Side-chain swaps in a minibinder against an NrdH-like glutaredoxin

The target is an NrdH-like glutaredoxin from Tinytimothyvirus, a member of a family of small redox proteins.

Target sequence: MNDPIILWSKPVCQQCYMVKRLLIKELDGREGVDREDTMALWNTLIREGKVVEYDITAPENADQLEYFKKLGYLSAPITEYHGSATPGFNVAELKDKANAWKTHNVV

Starting minibinder, 88 residues: NKKRKEKRARSKKRRKEVRKYYKENKKEVDEIEEEESFDKGDGEMEMNFLGLSEDDLMDYLDLTFDDYQETKNPKSLKALIKIVKALD

Computed backbone of the complex, before any changes:
């Protein structure tokens, strides 16, 4: 089983929504017709093991939040795949991570 | 072709409306920028649209515009301004 792409998000986060929409399109070739449909498609990616989402503002993730801050990552979303992190909505980097997932370029 | 012309026309109209909304709400939008950051510093939300087609950008404009019209969330307006700049 391939490792999932990790999305560190927060509540009420427009850029998190934009990242989810991009990953849905890149990983499954689908596009949500509205926000509700997009969330349903995102949950399908989670069930398929392609992505996982953590709330970076949740108390159980406080150590991870401090770690990101020390690395200079100051805002959600942060998208990780195999130790490489993409802050914010960066289309080229997010596409690269989705392509890496699809090609199983993991060692 | 007819759908593409209609989409571009809608996009141009919405971009004008977004600029008007921003002028009218500039202080509110600018004040929430730091709420989307973990820290108080100059951490801006990084958005890099390199690699998105114009059609994809117009889709993001439409979805975010509809969200802003429904909720009036200043964070949606902040994202809309960035999308408009990318389309210009």
């Amino acid at each position: 089983m391939n490792d999932p792409i990790i999305l560190w998000s927060k509540p009420v986060c427009q850029q998190c929504y934009m990242v989810k929409r991009l990953l849905i399109k890149e990983l499954d070739g689908r596009e949500g017709v509205d926000r509700e449909d997009t969330m349903a498609l995102w949950n399908t990616l989670i069930r398929e093991g392609k992505v996982v989402e953590y709330d970076i503002t949740a108390p159980e993730n406080a150590d991870q939040l401090e770690y990101f801050k020390k690395l200079g990552y100051l805002s959600a979303p942060i998208t990780e795949y195999h130790g490489s992190a993409t802050p914010g909505f960066n289309v080229a980097e997010l596409k690269d991570k989705a392509n890496a997932w699809k090609t199983h370029n993991v060692v | 072709n007819k759908k593409r012309k209609e989409k571009r026309a809608r996009s141009k109209k919405r971009r004008k409306e977004v600029r008007k909304y921003y002028k009218e709400n500039k202080k509110e939008v600018d004040e929430i920028e730091e709420e989307e950051s973990f820290d108080k510093g100059d951490g801006e939300m990084e958005m890099n649209f390199l690699g998105l087609s114009e059609d994809d950008l117009m889709d993001y404009l439409d979805l975010t515009f509809d969200d802003y019209q429904e909720t009036k969330n200043p964070k949606s307006l902040k994202a809309l301004i960035k999308i408009v700049k990318a389309l210009d």

The target site includes a nonpolar patch formed by Met18, Phe89 and Val91, and a pocket lined by Ile56, Leu65, Leu74, Ala76 and Ile78. Gln15 and Ser75 offer polar groups, while Lys10, Lys25, Glu31, Lys69 and Lys95 supply charge. The binder meets this surface mainly through a long loop and its second helix.

Every structure and outcome here is computed, with no measured affinity behind it. Each round makes one or more swaps in the reference, the best binder so far, which is initially the starting design.

1. Q: What happens when the binder's loop residue Phe49 is swapped to Leu? A: The variant is predicted to bind worse. Phe49 rests against target Phe89, whereas the Leu variant cannot be placed reliably on the target. Leucine is smaller and has no ring, so this version of the loop may depend on the aromatic contact. Phe49 stays.

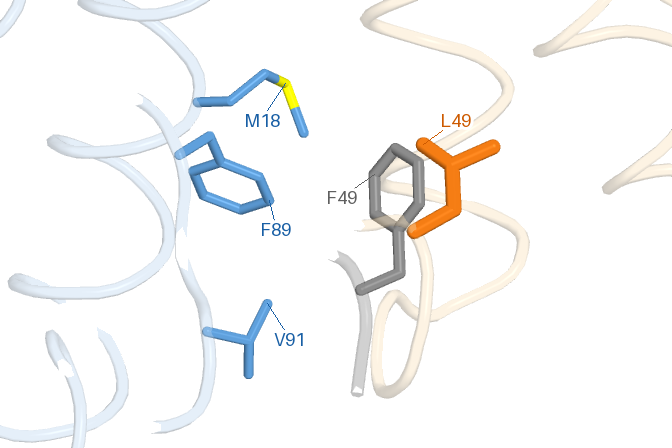
Phe49 to Leu beside target Met18, Phe89 and Val91, with the old side chain gray, the new one orange and target residues blue. Dashes in these pictures mark polar contacts in a single prediction; the text goes by what most predictions agree on, which may be fewer bonds.

2. Q: Does Asp56 to Glu, in the binder's second helix, make a difference? A: Predicted binding is about the same. Asp56 forms a salt bridge with target Lys25 but lies near the like charge of Glu31. The longer Glu pairs with target Lys95 and approaches Glu26, while binder Phe38 loses contact with target Lys69. One mix of attraction and repulsion seems to replace another, and Asp56 is kept.

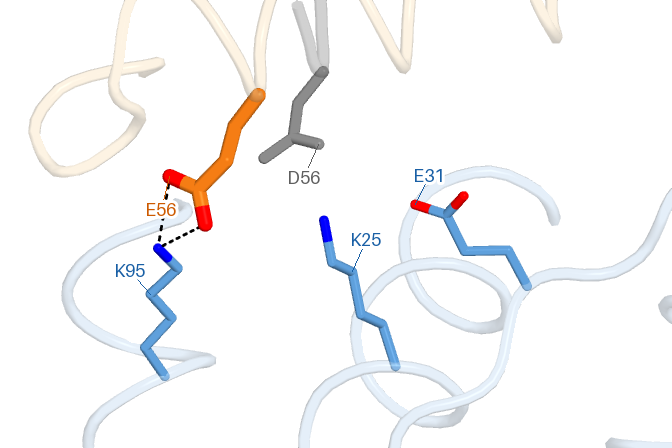
Asp56 to Glu, with target Lys25, Glu31 and Lys95.

3. Q: How does the binder's loop respond to Glu46 to Trp? A: The modelled interface deteriorates. Glu46 only grazes target Phe89, yet with Trp no convincing complex emerges. The large ring system may be hard to accommodate here, and the swap is dropped.

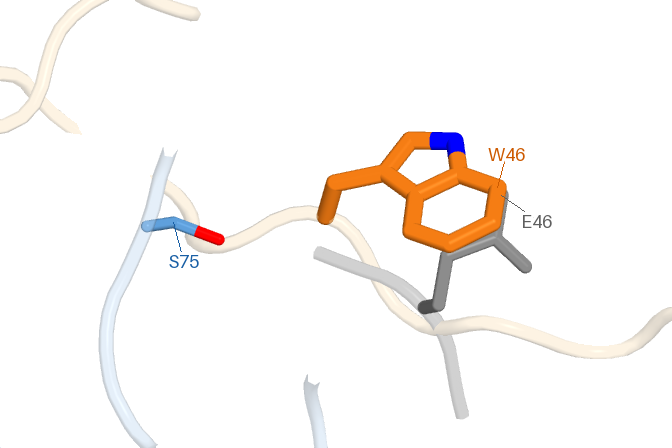
Glu46 to Trp, shown with target Ser75.

4. Q: What about a smaller nonpolar residue there, Glu46 to Ile? A: This is also a predicted loss. The light touch on target Phe89 gives way to an uncertain binding position. Since Trp and Ile differ greatly in shape, the loop may prefer something polar or flexible here, though that faint contact cannot establish why. Glu46 remains.

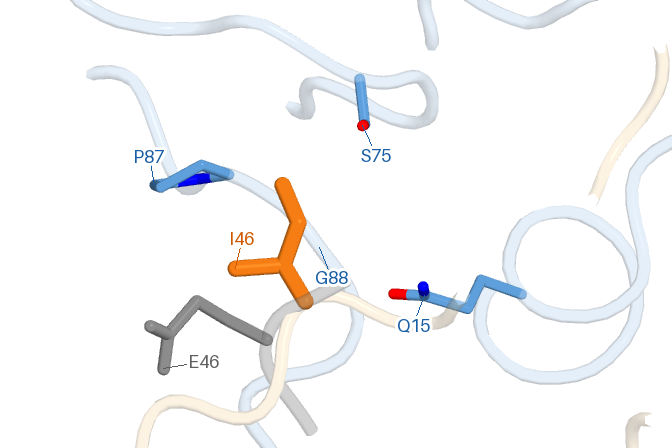
Glu46 to Ile among target Gln15, Ser75, Pro87 and Gly88.

5. Q: What follows from pairing Met47 to Val with Leu52 to Gln in the loop? A: The result is a poorer predicted binder. In the reference, Met47 lies against target Gln15, Met18 and Phe89, and Leu52 against Phe89 and Val91. The variant finds no dependable placement and is set aside. Valine's shorter reach or glutamine's polarity could each leave the nonpolar patch less well covered.

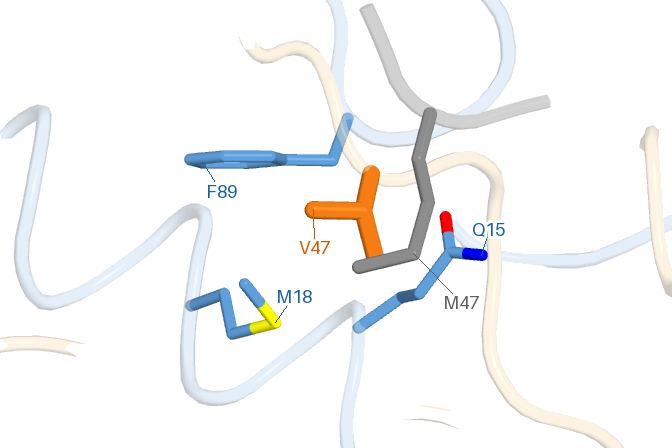
Met47 to Val, overlaid on the reference pose, with target Gln15, Met18 and Phe89.

6. Q: How do the neighbouring loop swaps Met45 to Arg and Glu46 to Ala fare? A: Together they bring a predicted loss. Met45 only brushes target Gln15 and Ser75, as Glu46 does Phe89, and the variant's position is unresolved. Arginine's bulk, the shift toward positive charge or the removal of glutamate might be responsible. Neither swap is kept.

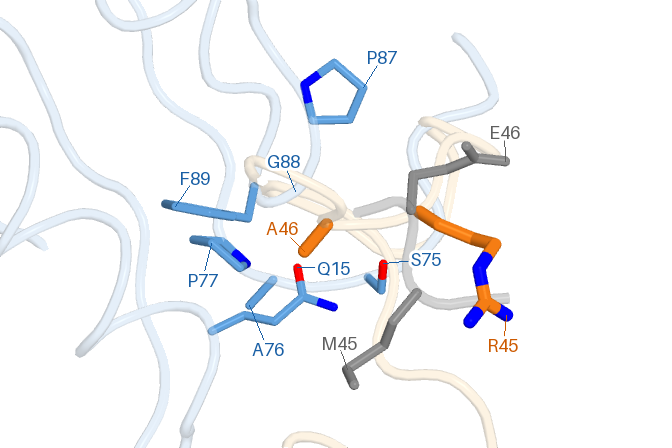
Met45 to Arg and Glu46 to Ala, overlaid on the reference pose near target Gln15, Ser75, Ala76 and Phe89.

7. Q: Suppose the loop receives Glu35 to Tyr and Phe49 to Trp? A: This design is predicted to bind worse. The reference has Glu35 just within reach of target Lys10 and Phe49 against target Phe89; the variant gives no trustworthy arrangement. Tryptophan may be too large for its place, but the tyrosine could equally matter. Both are discarded.

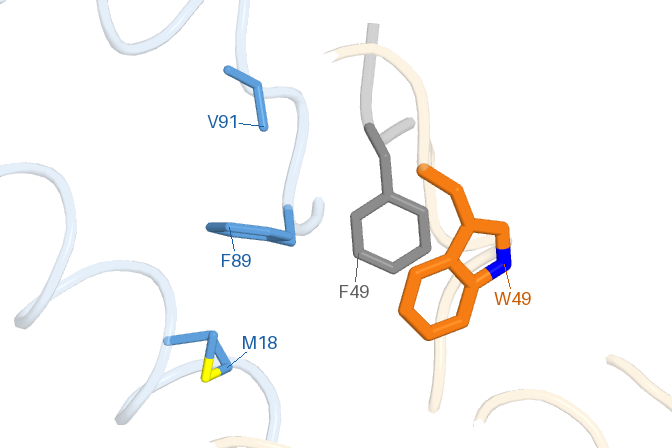
Phe49 to Trp beside target Met18, Phe89 and Val91.

8. Q: What does the loop swap Leu52 to Lys do alone? A: It makes a poorer predicted binder. Leu52 sits on target Phe89 and Val91, and with Lys the binder has no clear resting place. A positive charge probably suits neither that nonpolar surface nor nearby target Lys95. The reference is unchanged.

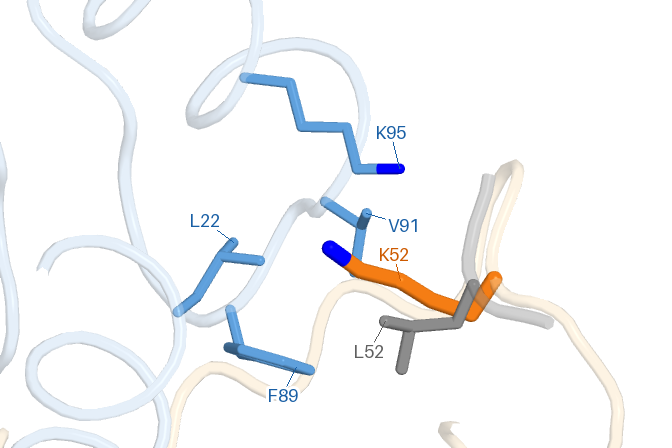
Leu52 to Lys, overlaid on the reference pose, with target Leu22, Phe89, Val91 and Lys95.

9. Q: And Tyr60 to Lys, on the second helix? A: The modelled interface deteriorates. Tyr60 contacts target Met18, Arg21 and Phe89 and hydrogen-bonds to the backbone of Met18 and Leu22. The Lys variant cannot be positioned with confidence, plausibly because a thin, charged chain is a poor substitute for a broad ring. Tyr60 stays.

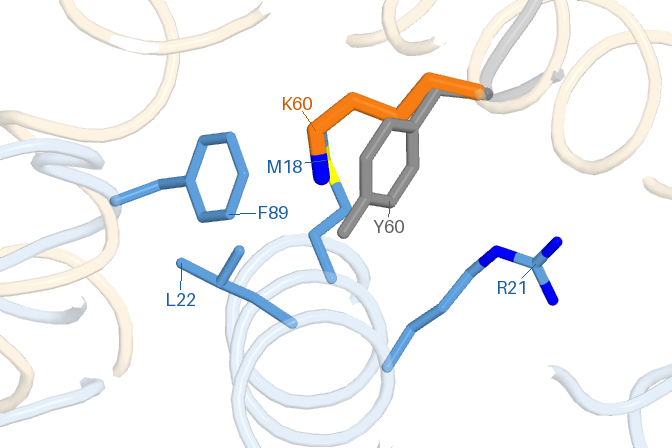
Tyr60 to Lys, overlaid on the reference pose, with target Met18, Arg21, Leu22 and Phe89.

10. Q: What comes of shrinking two loop residues, Met45 to Gly and Leu52 to Ala? A: A large predicted gain, and this becomes the reference. Where Met45 hardly met the target, the Gly45 backbone hydrogen-bonds to target Gln15 and Ser75 and to the backbone of Ala76. Ala52 gives up target Phe89 but keeps Val91. Elsewhere, binder Tyr60 gains contact with target Val91, and binder Asp67 with target Gln14. Removing the side chain at 45 probably lets the main chain settle closer, although neither swap is tested alone.

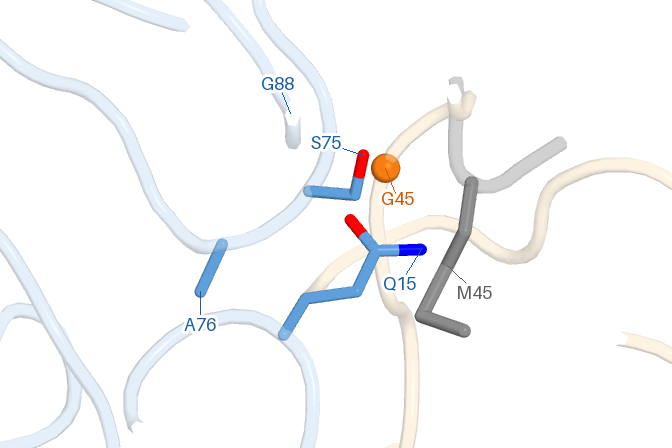
Met45 to Gly among target Gln15, Ser75, Ala76 and Gly88.

11. Q: With Gly45 and Ala52 in place, what is the effect of Asp39 to Gln in the loop? A: Predicted binding hardly moves. The salt bridge to target Lys69 is replaced by a hydrogen bond from the Gln39 backbone to target Lys10. Binder Glu36 takes over Lys69, and binder Glu34 meets target Leu74, while Phe38 loses its backbone bond to that leucine. These exchanges appear to cancel, so Asp39 remains.

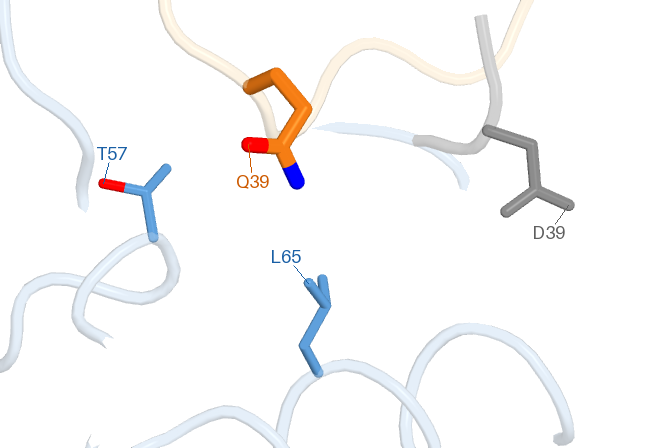
Asp39 to Gln, with the old binder overlaid on the new pose near target Thr57 and Leu65.

12. Q: How does this reference take Tyr60 to Lys together with Lys82 to Gln, in the third helix? A: It is predicted to bind far worse. Tyr60 now covers target Met18, Phe89 and Val91, Lys82 has no lasting target contact, and the variant lacks a reliable bound structure. Round 9 makes the missing ring the likelier cause, without clearing Gln82. Neither swap is carried forward.

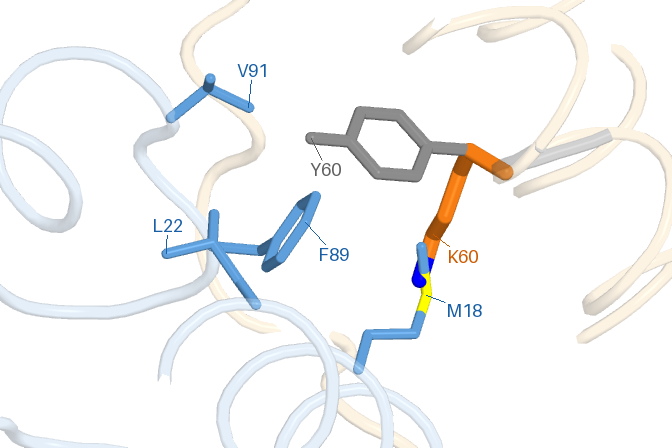
Tyr60 to Lys, overlaid on the reference pose, with target Met18, Leu22, Phe89 and Val91.

13. Q: What if Tyr60 to Lys comes with Thr64 to Trp, one helical turn away? A: The predicted loss is again large. Thr64 only skims target Gln14 and Met18, and the variant settles into no definite position. A new ring nearby apparently cannot stand in for Tyr60 on the nonpolar patch, and it may add crowding of its own. The reference holds.

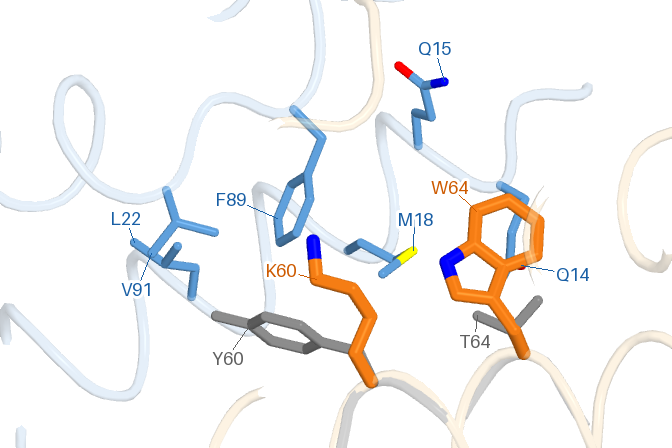
Tyr60 to Lys and Thr64 to Trp, overlaid on the reference pose near target Gln14, Met18, Phe89 and Val91.

14. Q: Does the loop swap Phe38 to Met change anything? A: The modelled interface is about as good as before. Like Phe, Met nestles among target Ile56, Leu65, Leu74, Ser75, Ala76 and Ile78 and keeps the backbone bond to Leu74. Binder Gly43 adds a backbone hydrogen bond to target Lys10. The pocket seems to accept nonpolar bulk with or without a ring, but Phe38 is retained.

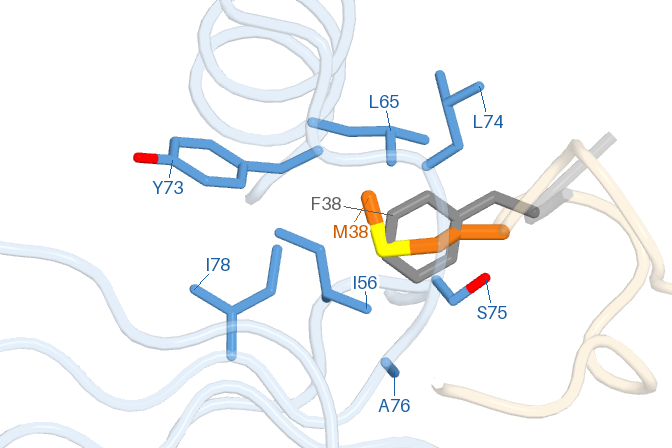
Phe38 to Met among target Ile56, Leu65, Tyr73, Leu74, Ser75, Ala76 and Ile78.

15. Q: What does a charge reversal on the second helix, Asp59 to Arg, produce? A: A poorer predicted binder. Asp59 pairs with target Lys25 and lies near Glu31; Arg touches both, pairing with Glu31 while facing the like charge of Lys25. Binder Asp56 also loses its bridge to Lys25, and binder Tyr60 and Asp67 lose contact with target Met18 and Gln14, respectively. Those wider losses may outweigh the new pairing, and Asp59 stays.

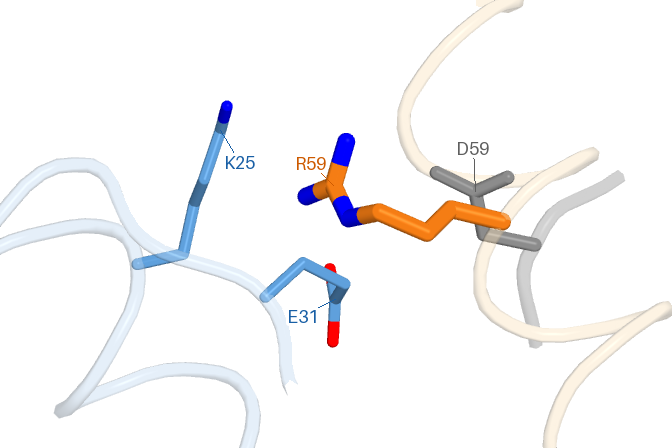
Asp59 to Arg, with target Lys25 and Glu31.

16. Q: Where does Gly45 to Leu, in the loop, leave the design? A: The modelled interface deteriorates sharply. Leu45 keeps the backbone bond to target Gln15 and reaches Pro87, but the bonds to Ser75 and Ala76 disappear. Binder Glu46 loses its backbone pairing with target Phe89, and Asp67 its contact with target Gln14. The side chain likely props the loop away from the surface, so Gly45 is kept.

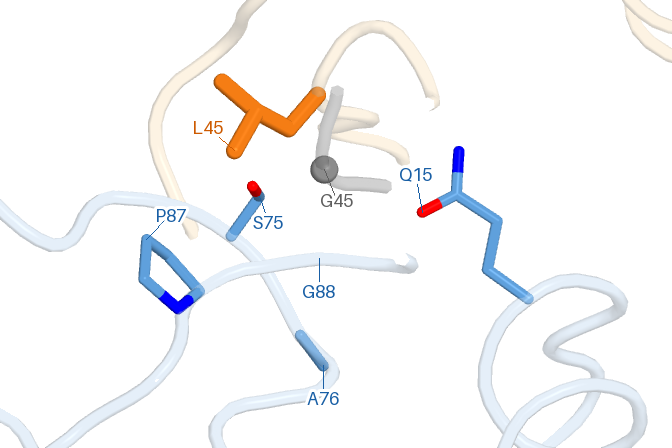
Gly45 to Leu among target Gln15, Ser75, Ala76, Pro87 and Gly88.

17. Q: How about Gly45 to Ser, combined with Glu35 to Leu in the same loop? A: The pair is predicted to bind worse. Leu35 loses a faint contact with target Ser75. Ser45 still hydrogen-bonds to target Gln15, Ser75 and Ala76, but reaches the latter two through its side chain instead of its backbone. Even a small side chain may hinder the closest approach, though Leu35 could contribute. Both swaps are dropped.

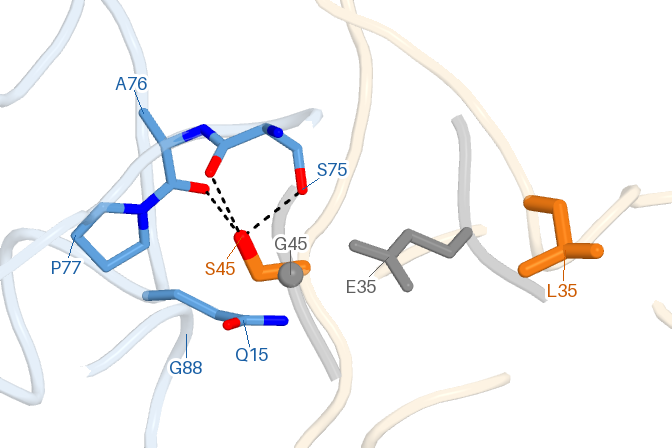
Gly45 to Ser and Glu35 to Leu, with target Gln15, Ser75, Ala76, Pro77 and Gly88.

18. Q: What does Phe49 to Leu, the swap from round 1, do in the present reference? A: Here it gives a better predicted binder and becomes the reference. Leu49 lies against target Phe89 as Phe did, and binder Gly43 gains a backbone bond to target Lys10. That bond also appears in round 14 without benefit, so the contacts do not fully explain the gain. Perhaps a loop carrying Gly45 and Ala52 sits differently enough to favor the smaller side chain.

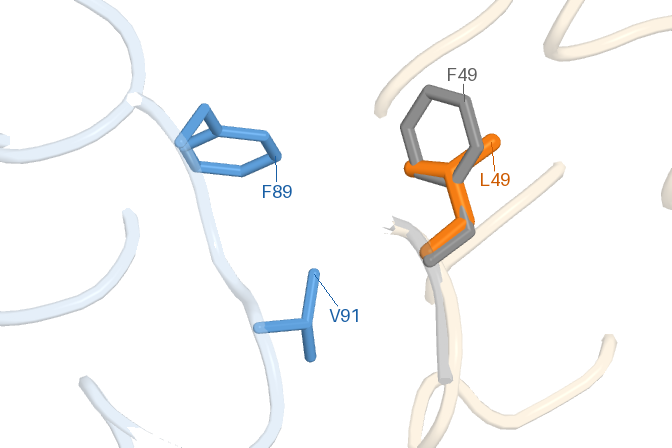
Phe49 to Leu beside target Phe89 and Val91.

The best design in the series carries Met45 to Gly, Phe49 to Leu and Leu52 to Ala. It is predicted to bind far better than the start, and its interface is modelled with confidence.

Final sequence: NKKRKEKRARSKKRRKEVRKYYKENKKEVDEIEEEESFDKGDGEGEMNLLGASEDDLMDYLDLTFDDYQETKNPKSLKALIKIVKALD

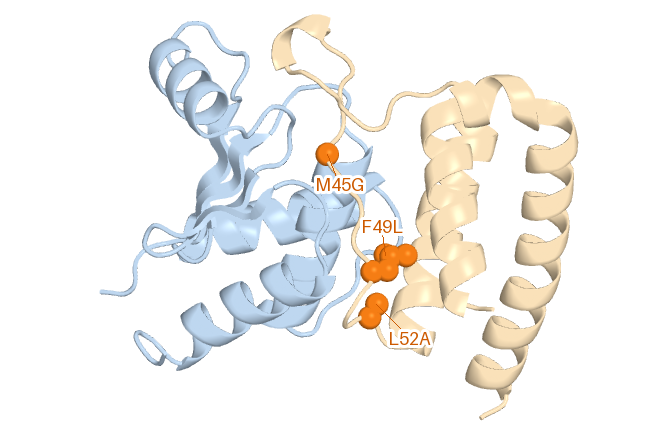
The whole final complex, with the target pale blue, the binder pale orange and side chains that differ from the start as orange spheres.

For this target, the predictions favor a loop that lies close enough to bond through its main chain. Binder position 45 does best as glycine, against target Gln15, Ser75 and Ala76, while binder Glu46, Asn48 and Leu50 pair with the target backbone along Phe89, Val91 and Ala92.

They also favor well-fitted nonpolar side chains: Phe or Met at binder position 38 for the pocket, and Tyr60 with Met47 over the patch around target Phe89. Ala serves at binder position 52 alongside Gly45, and Leu is preferred at 49 once both are present. Acidic residues at binder positions 56 and 59 suit the nearby target lysines, whereas the charge at 39 appears dispensable.

The changes to avoid in the binder, by these predictions, are a side chain at 45 (especially a bulky one), large nonpolar residues at 46, lysine at 52 or 60, and arginine at 59.